The target is the LuxR-type helix-turn-helix domain of RamR, a response regulator from Streptomyces coelicolor. The binder, a nanobody, sits where the domain's N-terminal stretch and the helix that follows it come together with the C-terminal helix. This site offers both hydrophobic side chains and exposed backbone.

Target sequence: LKGAEMPLTTRELGVLTLASQGAPIAEIAARLHLSRGTVRNYMATAVRKVGARNRVDAIRIVQSAG

Starting nanobody: QVQLVESGGGLVQPGGSLRLSCAASGFTLNNYMMGWFRQDPGKEREFVAALLAGRNISAYADSVKGRFTISRDNAKNTLYLQMNNPKPEDTAVYYCARAKGKLGLGLPSDYDYWGQGTQVTVSS

The two are predicted to dock like this:
């Protein structure tokens, strides 16, 4: 499975970035000025777009470099 | 020493296309998240696009999504921004930048090296 080849939005990049730093959903929501539900939706979309099976997998993928 | 040198800017008509290049030296481009930003006089730099380290995973500002494409050529150690269907509001100085880390929030403060910029003017 290659990344879904769909690009991320700025919000999706932001959610992945903060999650990769260990921030829980509530903290991400506060820092980006979004609801927790919206953060969960952005996270789910970002996970799919990077070709990951779940949040942990997505973080591993985006933090790895070739 | 890390250097980023942008080129390819100029005058373009609406509906045309233009490709910006960013030649990187002093580091391997593929090992870092790279970004394109743009700036109007008197304003702060605005995020345009980013390409994640080691992956073909990209991110775009809503204003350019579907029109601009970020890419890299690892053999040439060069980052590109393909600007299709440009609009007058895309007129700006465009900057190539290297992120401090593997990821960032798309803010200028997430980047520690910048090129000199290249002017893009979209005629009305």
């Amino acid at each position: 499975l290659k990344g879904a080849e769909m690009p991320l939005t700025t919000r999706e990049l932001g959610v992945l970035t903060l999650a990769s730093q260990g921030a829980p959903i509530a903290e991400i929501a506060a820092r980006l000025h979004l609801s927790r539900g919206t953060v969960r939706n952005y996270m789910a979309t970002a996970v799919r777009k990077v070709g990951a099976r779940n949040r942990v997998d997505a973080i591993r993928i985006v933090q790895s470099a070739g | 020493q890390v250097q980023l040198v942008e080129s390819g800017g100029g005058l373009v008509q609406p509906g045309g296309s233009l490709r910006l290049s960013c030649a990187a030296s002093g580091f391997t481009l593929n090992n870092y998240m790279m970004g394109w930003f743009r700036q109007d006089p008197g304003k702060e730099r605005e995020f345009v696009a980013a390409l994640l380290a080691g992956r073909n995973i990209s991110a775009y500002a809503d204003s350019v999504k579907g029109r601009f494409t970020i890419s890299r050529d690892n053999a040439k150690n060069t980052l590109y921004l393909q600007m299709n269907n440009p609009k007058p509001e895309d007129t700006a100085v465009y900057y190539c930048a290297r992120a401090k880390g593997k990821l960032g929030l798309g803010l200028p403060s997430d980047y520690d090296y910048w090129g000199q910029g290249t002017q893009v003017t979209v005629s009305s």

Every structure and outcome here is a computed prediction, with no affinity measurement behind it. Residues are numbered sequentially along each chain, without an antibody numbering scheme.

At the start, CDR2 and the adjoining framework pair with the backbone of target Leu8 and reach across to target Ile61 and Val62. CDR3 rests on the helix around target Thr17. All mutations are in the nanobody, and each mutant is compared with the baseline, the best design so far.

## Mutant 1: p.Asn30Arg and p.Ile57Gln

This pair scores above the starting design. In CDR2, Ile57 packs against target Leu8 and Val50. Gln57 keeps those contacts and adds a hydrogen bond to the backbone of target Met6. In CDR1, residue 30 only grazes target Gly66, as either Asn or Arg. Binder Arg55 also stops sitting near the like charge of target Arg60.

The new hydrogen bond is a plausible source of the gain, but neither mutation is tested alone. Both enter the baseline.

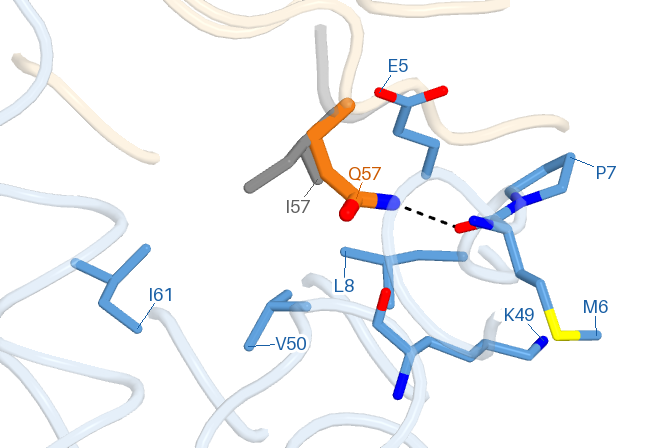
Close-up of p.Ile57Gln near target Met6, Leu8 and Val50, with the old side chain gray, the new one orange and target residues blue. Only one of the repeated predictions is pictured each time, with dashes for its possible hydrogen bonds; the text follows the consensus of the predictions, so the two can differ.

## Mutant 2: p.Tyr111Phe

Predicted binding is improved. The mutation removes a hydroxyl from a CDR3 residue that has no lasting contact with the target in either form, so the contacts do not explain the gain. Phe111 is carried forward.

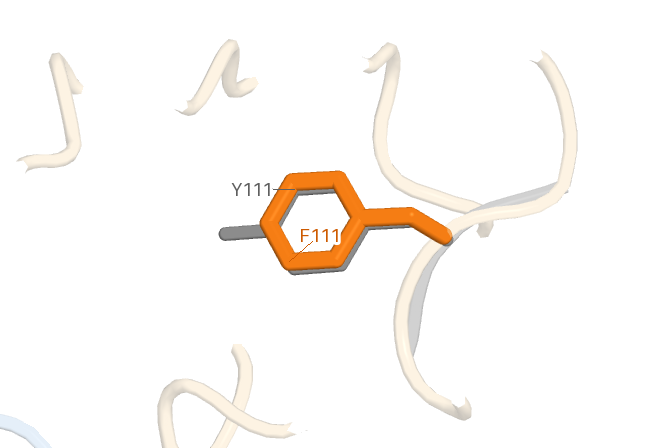
Close-up of p.Tyr111Phe, with no target residue near enough to be drawn.

## Mutant 3: p.Arg55Tyr

The modelled interaction gets much weaker. This CDR2 position packs against target Ile61 before and after, while binder Lys102 picks up a contact with target Gln63. Nothing in those contacts accounts for so large a drop. A rigid, neutral ring may be a poor substitute for arginine's flexible, positive side chain. Arg55 stays.

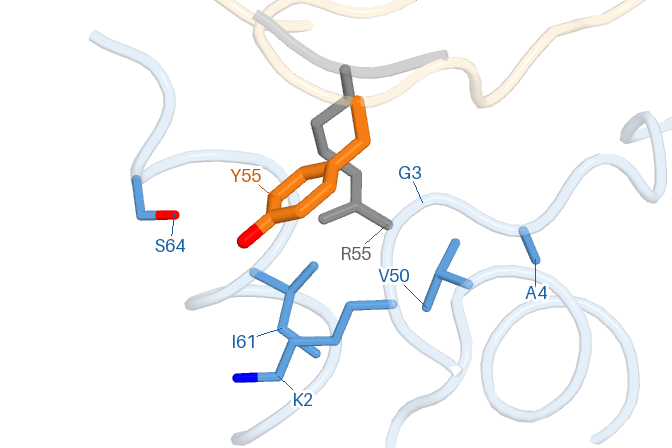
Close-up of p.Arg55Tyr with target Val50, Ile61 and Ser64.

## Mutant 4: p.Ser58Thr

Predicted binding is essentially unchanged. Ser58, in CDR2, makes a backbone-to-backbone hydrogen bond with target Leu8, and Thr58 does the same. That bond does not involve the side chain, which may be why an extra methyl matters little. The baseline keeps serine.

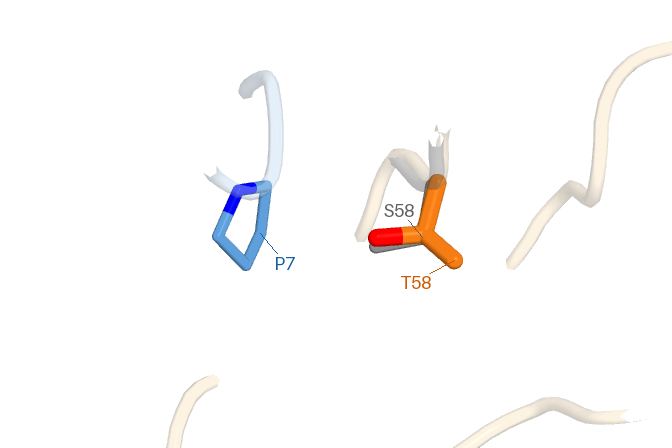
Close-up of p.Ser58Thr beside target Pro7.

## Mutant 5: p.Asn56Pro and p.Ser58Thr

The double mutant scores far below the baseline. CDR2 residue 56 only brushes target Glu5 before and after, and Thr58 retains the bond to target Leu8. New packing elsewhere, including binder Phe47 on target Thr10, does not rescue it.

Since Thr58 alone is neutral, proline is the likely cause. It restricts backbone angles and removes an amide hydrogen, which could distort CDR2. Neither mutation is kept.

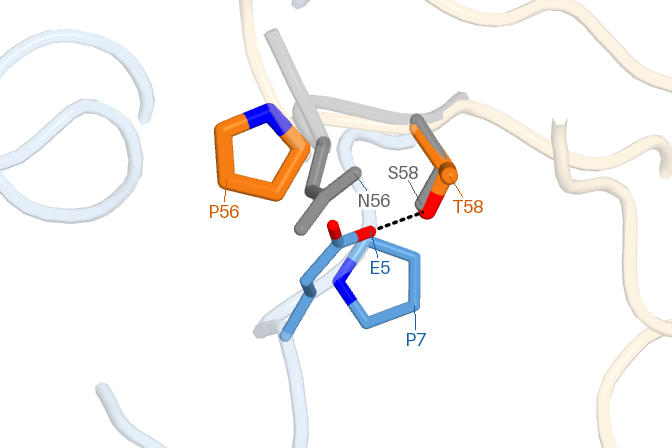
Close-up of p.Asn56Pro and p.Ser58Thr with target Glu5 and Pro7.

## Mutant 6: p.Ser58Ile

Predicted binding is reduced. The backbone bond to target Leu8 survives, so the contacts give no clear reason. Threonine is also branched and is tolerated, which points instead to isoleucine's greater bulk or missing hydroxyl. Ser58 remains.

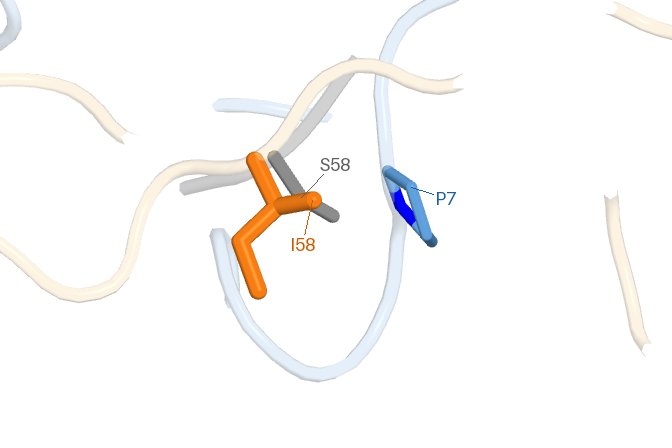
Close-up of p.Ser58Ile next to target Pro7.

## Mutant 7: p.Gly106Ala

The modelled interaction gets stronger. Gly106, in CDR3, makes only glancing contact with target Leu13. Ala106 packs against target Thr10, and framework Phe47 now does too. The added methyl probably fills a small gap and may also steady the loop. Ala106 joins the baseline.

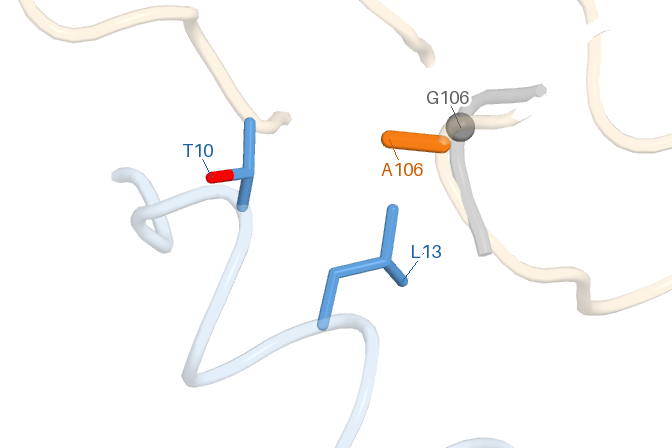
Close-up of p.Gly106Ala with target Thr10 and Leu13.

## Mutant 8: p.Ala53Leu

This mutant scores above the baseline. Ala53, in CDR2, hardly reaches target Ala65, whereas Leu53 lies against target Gln63, Ser64 and Ala65. The backbones of both Leu53 and binder Gly54 now hydrogen-bond to that of target Val62.

Their neighbours adjust too. Leu52 gains packing on target Leu13, and Arg55 gains a hydrogen bond to the backbone of target Gly51, while Arg55 and Gln57 lose their respective salt bridge and packing with target Glu5. The larger side chain appears to seat CDR2 against the end of the C-terminal helix. Leu53 is carried forward.

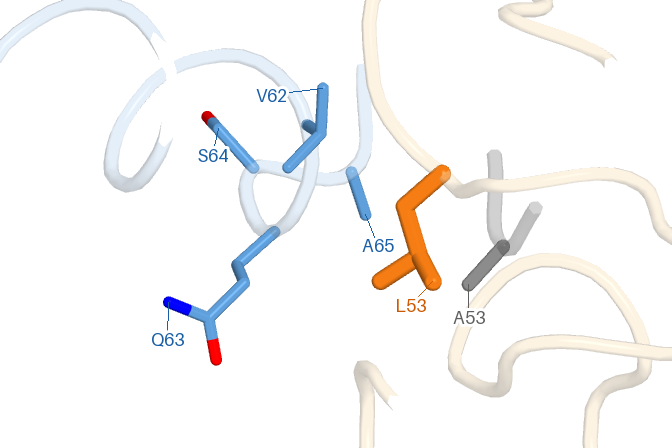
Close-up of p.Ala53Leu with target Val62, Gln63, Ser64 and Ala65.

## Mutant 9: p.Arg55Tyr

On the updated baseline, this mutation reduces predicted binding. Arg55 here hydrogen-bonds to the backbone of target Val50 and Gly51 and packs against target Ile61. Tyr55 gives all that up for a contact with target Gly66. Arginine's long reach and hydrogen-bond donors suit exposed carbonyls, and tyrosine falls short in both backgrounds. Arg55 is retained.

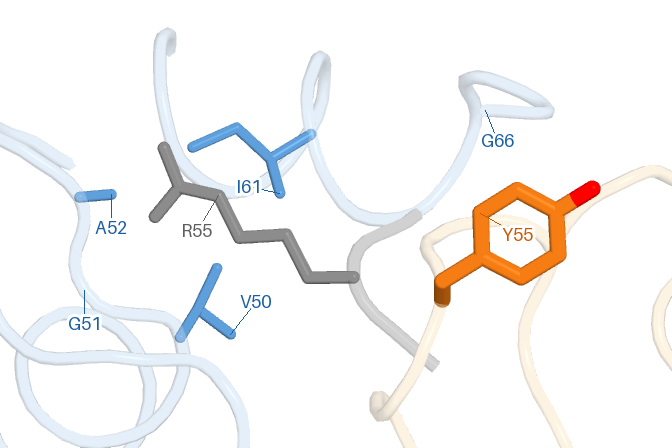
Close-up of p.Arg55Tyr with target Val50, Gly51, Ile61 and Gly66.

## Mutant 10: p.Gly54Ser and p.Leu103Phe

Predicted binding is sharply reduced. In CDR2, Ser54 bonds to the backbone of target Ser64 in place of Val62. Binder Leu53 loses its own bond to Val62, and Arg55 loses its bond to target Gly51. In CDR3, Phe103 keeps leucine's contacts with target Thr17, Val62 and Gln63 and extends to Leu16, Ser20 and Ile59.

The wider packing may not repay the disturbance to CDR2, though this mutant cannot separate the two mutations. Both are dropped.

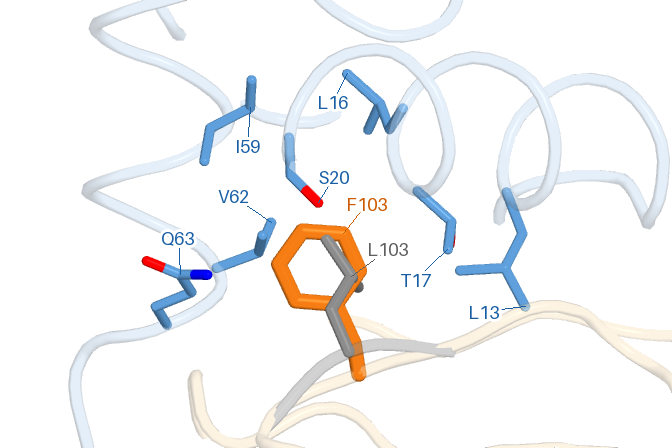
Close-up of p.Leu103Phe with target Leu16, Thr17, Ser20, Ile59, Val62 and Gln63.

## Mutant 11: p.Leu53Ile

The mutant scores about level with the baseline. Ile53 reproduces leucine's backbone bond to target Val62 and its packing on target Gln63 through Ala65, and binder Met33 gains a contact with target Leu13. Hydrophobic size seems to matter more here than where the side chain branches. Leu53 stays.

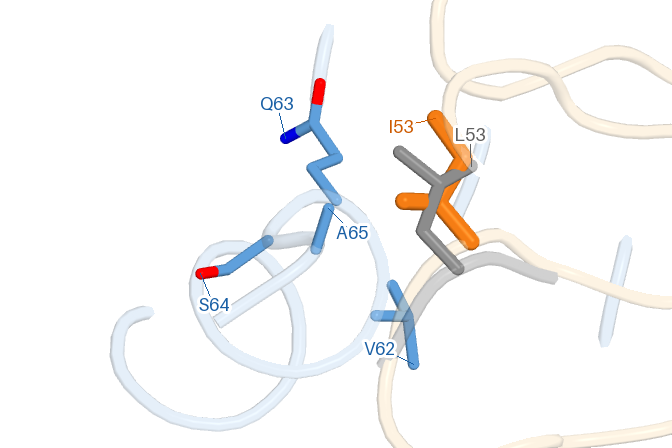
Close-up of p.Leu53Ile with target Val62 through Ala65.

## Mutant 12: p.Gln57Glu

This mutant scores far below the baseline, and no binding pose can be predicted with confidence. Gln57 hydrogen-bonds to the backbone of target Gly3 and Met6 while packing against target Gly3, Leu8, Val50 and Val62.

Glutamate has nearly the same shape but cannot donate a side-chain hydrogen bond when charged. It would also put a negative charge among hydrophobic residues. That burden may be the larger problem, since the original isoleucine has no donor either and still gives a pose. Gln57 is kept.

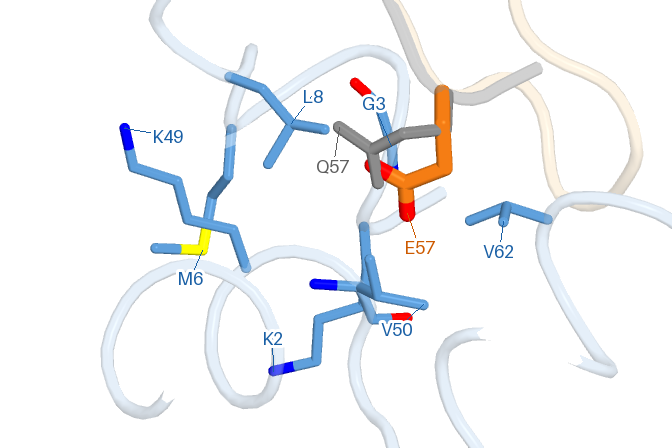
Close-up of p.Gln57Glu laid onto the earlier design's pose, with target Gly3, Met6, Leu8, Val50 and Val62.

## Mutant 13: p.Ala106Pro

The modelled interaction holds about steady. Pro106 keeps alanine's packing on target Thr10 and also reaches Leu13, while binder Met33 and Leu103 gain contacts with target Leu13 and Leu16, respectively. This part of CDR3 seems to accept either compact nonpolar residue. The baseline keeps Ala106.

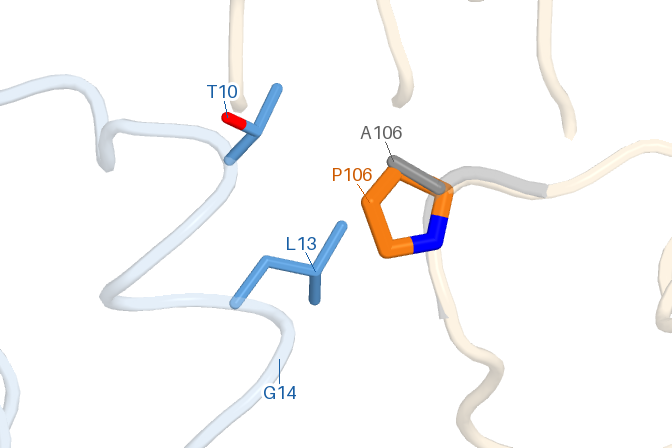
Close-up of p.Ala106Pro with target Thr10, Leu13 and Gly14.

## Mutant 14: p.Arg30Tyr and p.Ala50Met

Together these reduce predicted binding. Each turns a marginal contact into real packing: Tyr30 in CDR1 on target Ala65, and Met50 in CDR2 on target Leu13. However, binder Ala59 loses its contact with Leu13, and Ala106 loses target Thr10. Methionine may crowd its neighbours off the helix, but tyrosine's share is unknown. Neither is adopted.

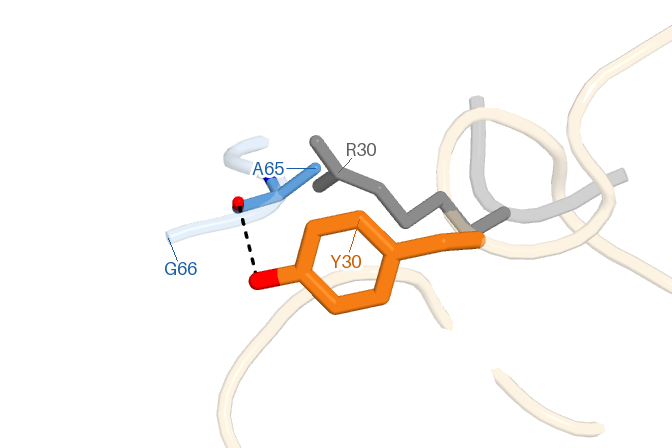
Close-up of p.Arg30Tyr with target Ala65 and Gly66.

## Mutant 15: p.Leu53Ile and p.Leu103Phe

The modelled interaction gets weaker. Ile53 preserves leucine's contacts, and Phe103 again spreads beyond leucine's footprint to target Leu16, Ser20 and Ile59.

Because Ile53 alone is neutral, the loss probably comes from Phe103, whose ring may fit poorly between the target helices despite touching more of them. The steeper fall in mutant 10 then suggests that Ser54 carries a cost of its own. Both leucines stay.

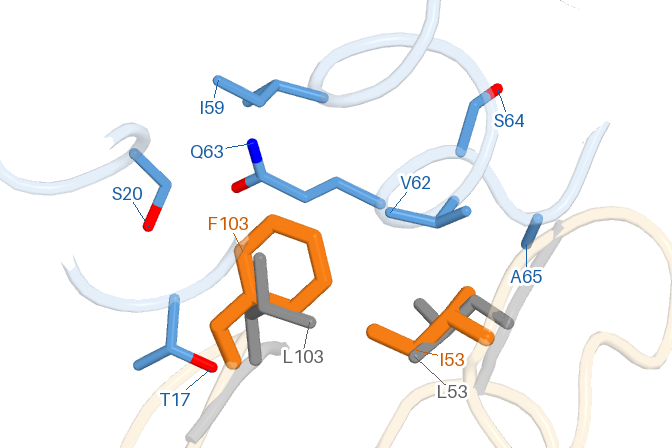
Close-up of p.Leu53Ile and p.Leu103Phe with target Thr17, Ser20, Ile59 and Val62 through Ala65.

## Mutant 16: p.Gly54Trp

Predicted binding is greatly reduced. Trp54 packs against target Val50, Ile61 and Ala65 but loses glycine's backbone bond to target Val62. Binder Leu52 and Leu53 also lose their hold on Val62, and Leu53 leaves target Gln63. A new bond from binder Lys102 to the backbone of Ala65 does not compensate.

Both serine and tryptophan are accompanied by loss of the Val62 bonds, suggesting that this turn needs glycine's small size or backbone freedom. Gly54 remains.

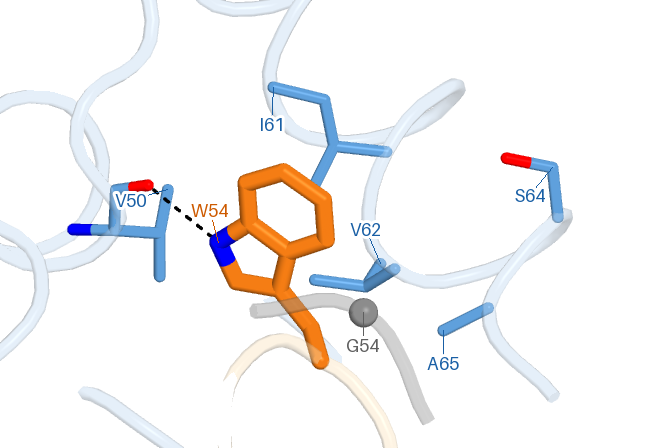
Close-up of p.Gly54Trp with target Val50, Ile61, Val62 and Ala65.

## Mutant 17: p.Gly104Lys

The mutant falls far below the baseline and yields no reliable pose. Gly104, in CDR3, hydrogen-bonds through its backbone to target Thr17. A long, charged side chain could obstruct that close approach or change the loop's shape, though without a pose this is conjecture. Gly104 is retained.

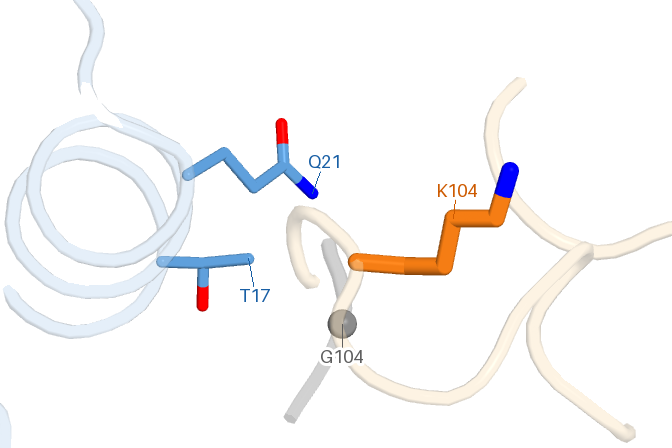
Close-up of p.Gly104Lys with target Thr17 and Gln21.

## Mutant 18: p.Leu105Ser

Predicted binding is about unchanged. Leu105, in CDR3, packs against target Gly14, Thr17 and Leu18. Ser105 keeps only the Thr17 packing but adds a backbone hydrogen bond to that residue, while binder Met33 and Leu103 gain contacts with target Leu13 and Leu16. These gains may offset the lost hydrophobic surface. Leu105 stays.

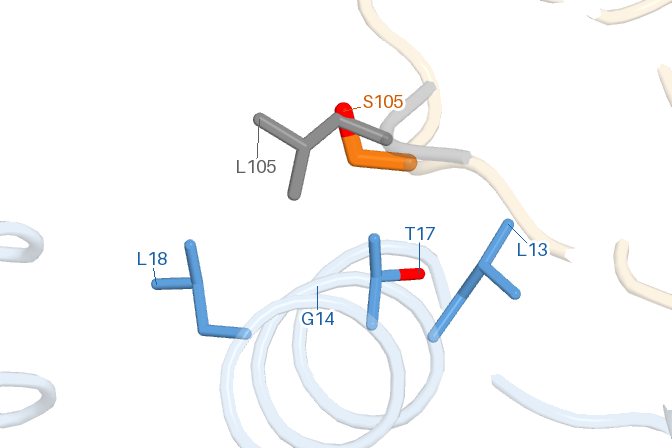
Close-up of p.Leu105Ser with target Leu13, Gly14, Thr17 and Leu18.

## The best design and what the target wants

The best design is mutant 8, which carries p.Asn30Arg, p.Ala53Leu, p.Ile57Gln, p.Gly106Ala and p.Tyr111Phe. It scores far above the starting nanobody, and its interface is predicted with confidence.

Final nanobody: QVQLVESGGGLVQPGGSLRLSCAASGFTLRNYMMGWFRQDPGKEREFVAALLLGRNQSAYADSVKGRFTISRDNAKNTLYLQMNNPKPEDTAVYYCARAKGKLGLALPSDFDYWGQGTQVTVSS

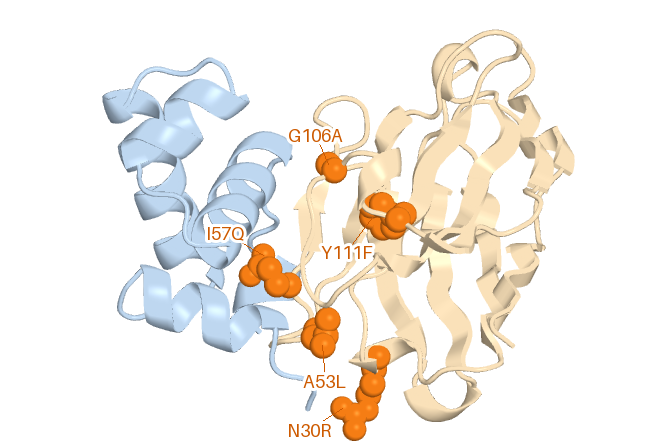
The whole final complex, with the target pale blue, the binder pale orange and side chains that differ from the start shown as orange spheres.

The predictions favor a binder whose CDR2 grips exposed target backbone. Binder Leu53 and Gly54 bond to target Val62, with leucine or isoleucine preferred at 53 and glycine at 54. Arginine at 55 reaches the backbone of target Val50 and Gly51, and neutral glutamine at 57 combines packing with bonds to target Gly3 and Met6. Binder Ser58 and Tyr60 pair with target Leu8, and position 58 accepts serine or threonine. Binder Leu52 and Ala59 cover target Leu13, while framework Asp62 forms a salt bridge with target Arg11.

In CDR3, the predictions favor leucine at 103, glycine at 104 against target Thr17, and alanine or proline at 106 against target Thr10. Position 105 takes leucine or serine. Phenylalanine at 111 is preferred to tyrosine for reasons the contacts do not reveal.

The clearest things to avoid for predicted binding are tryptophan at 54, tyrosine at 55, a negative charge at 57, isoleucine at 58 and lysine at 104. Serine at 54, proline at 56 and phenylalanine at 103 probably belong with them, as does the pairing of Tyr30 with Met50. Extra bulk is favored where it fills a gap and leaves the backbone hydrogen bonds intact, but more contact alone does not make a better design.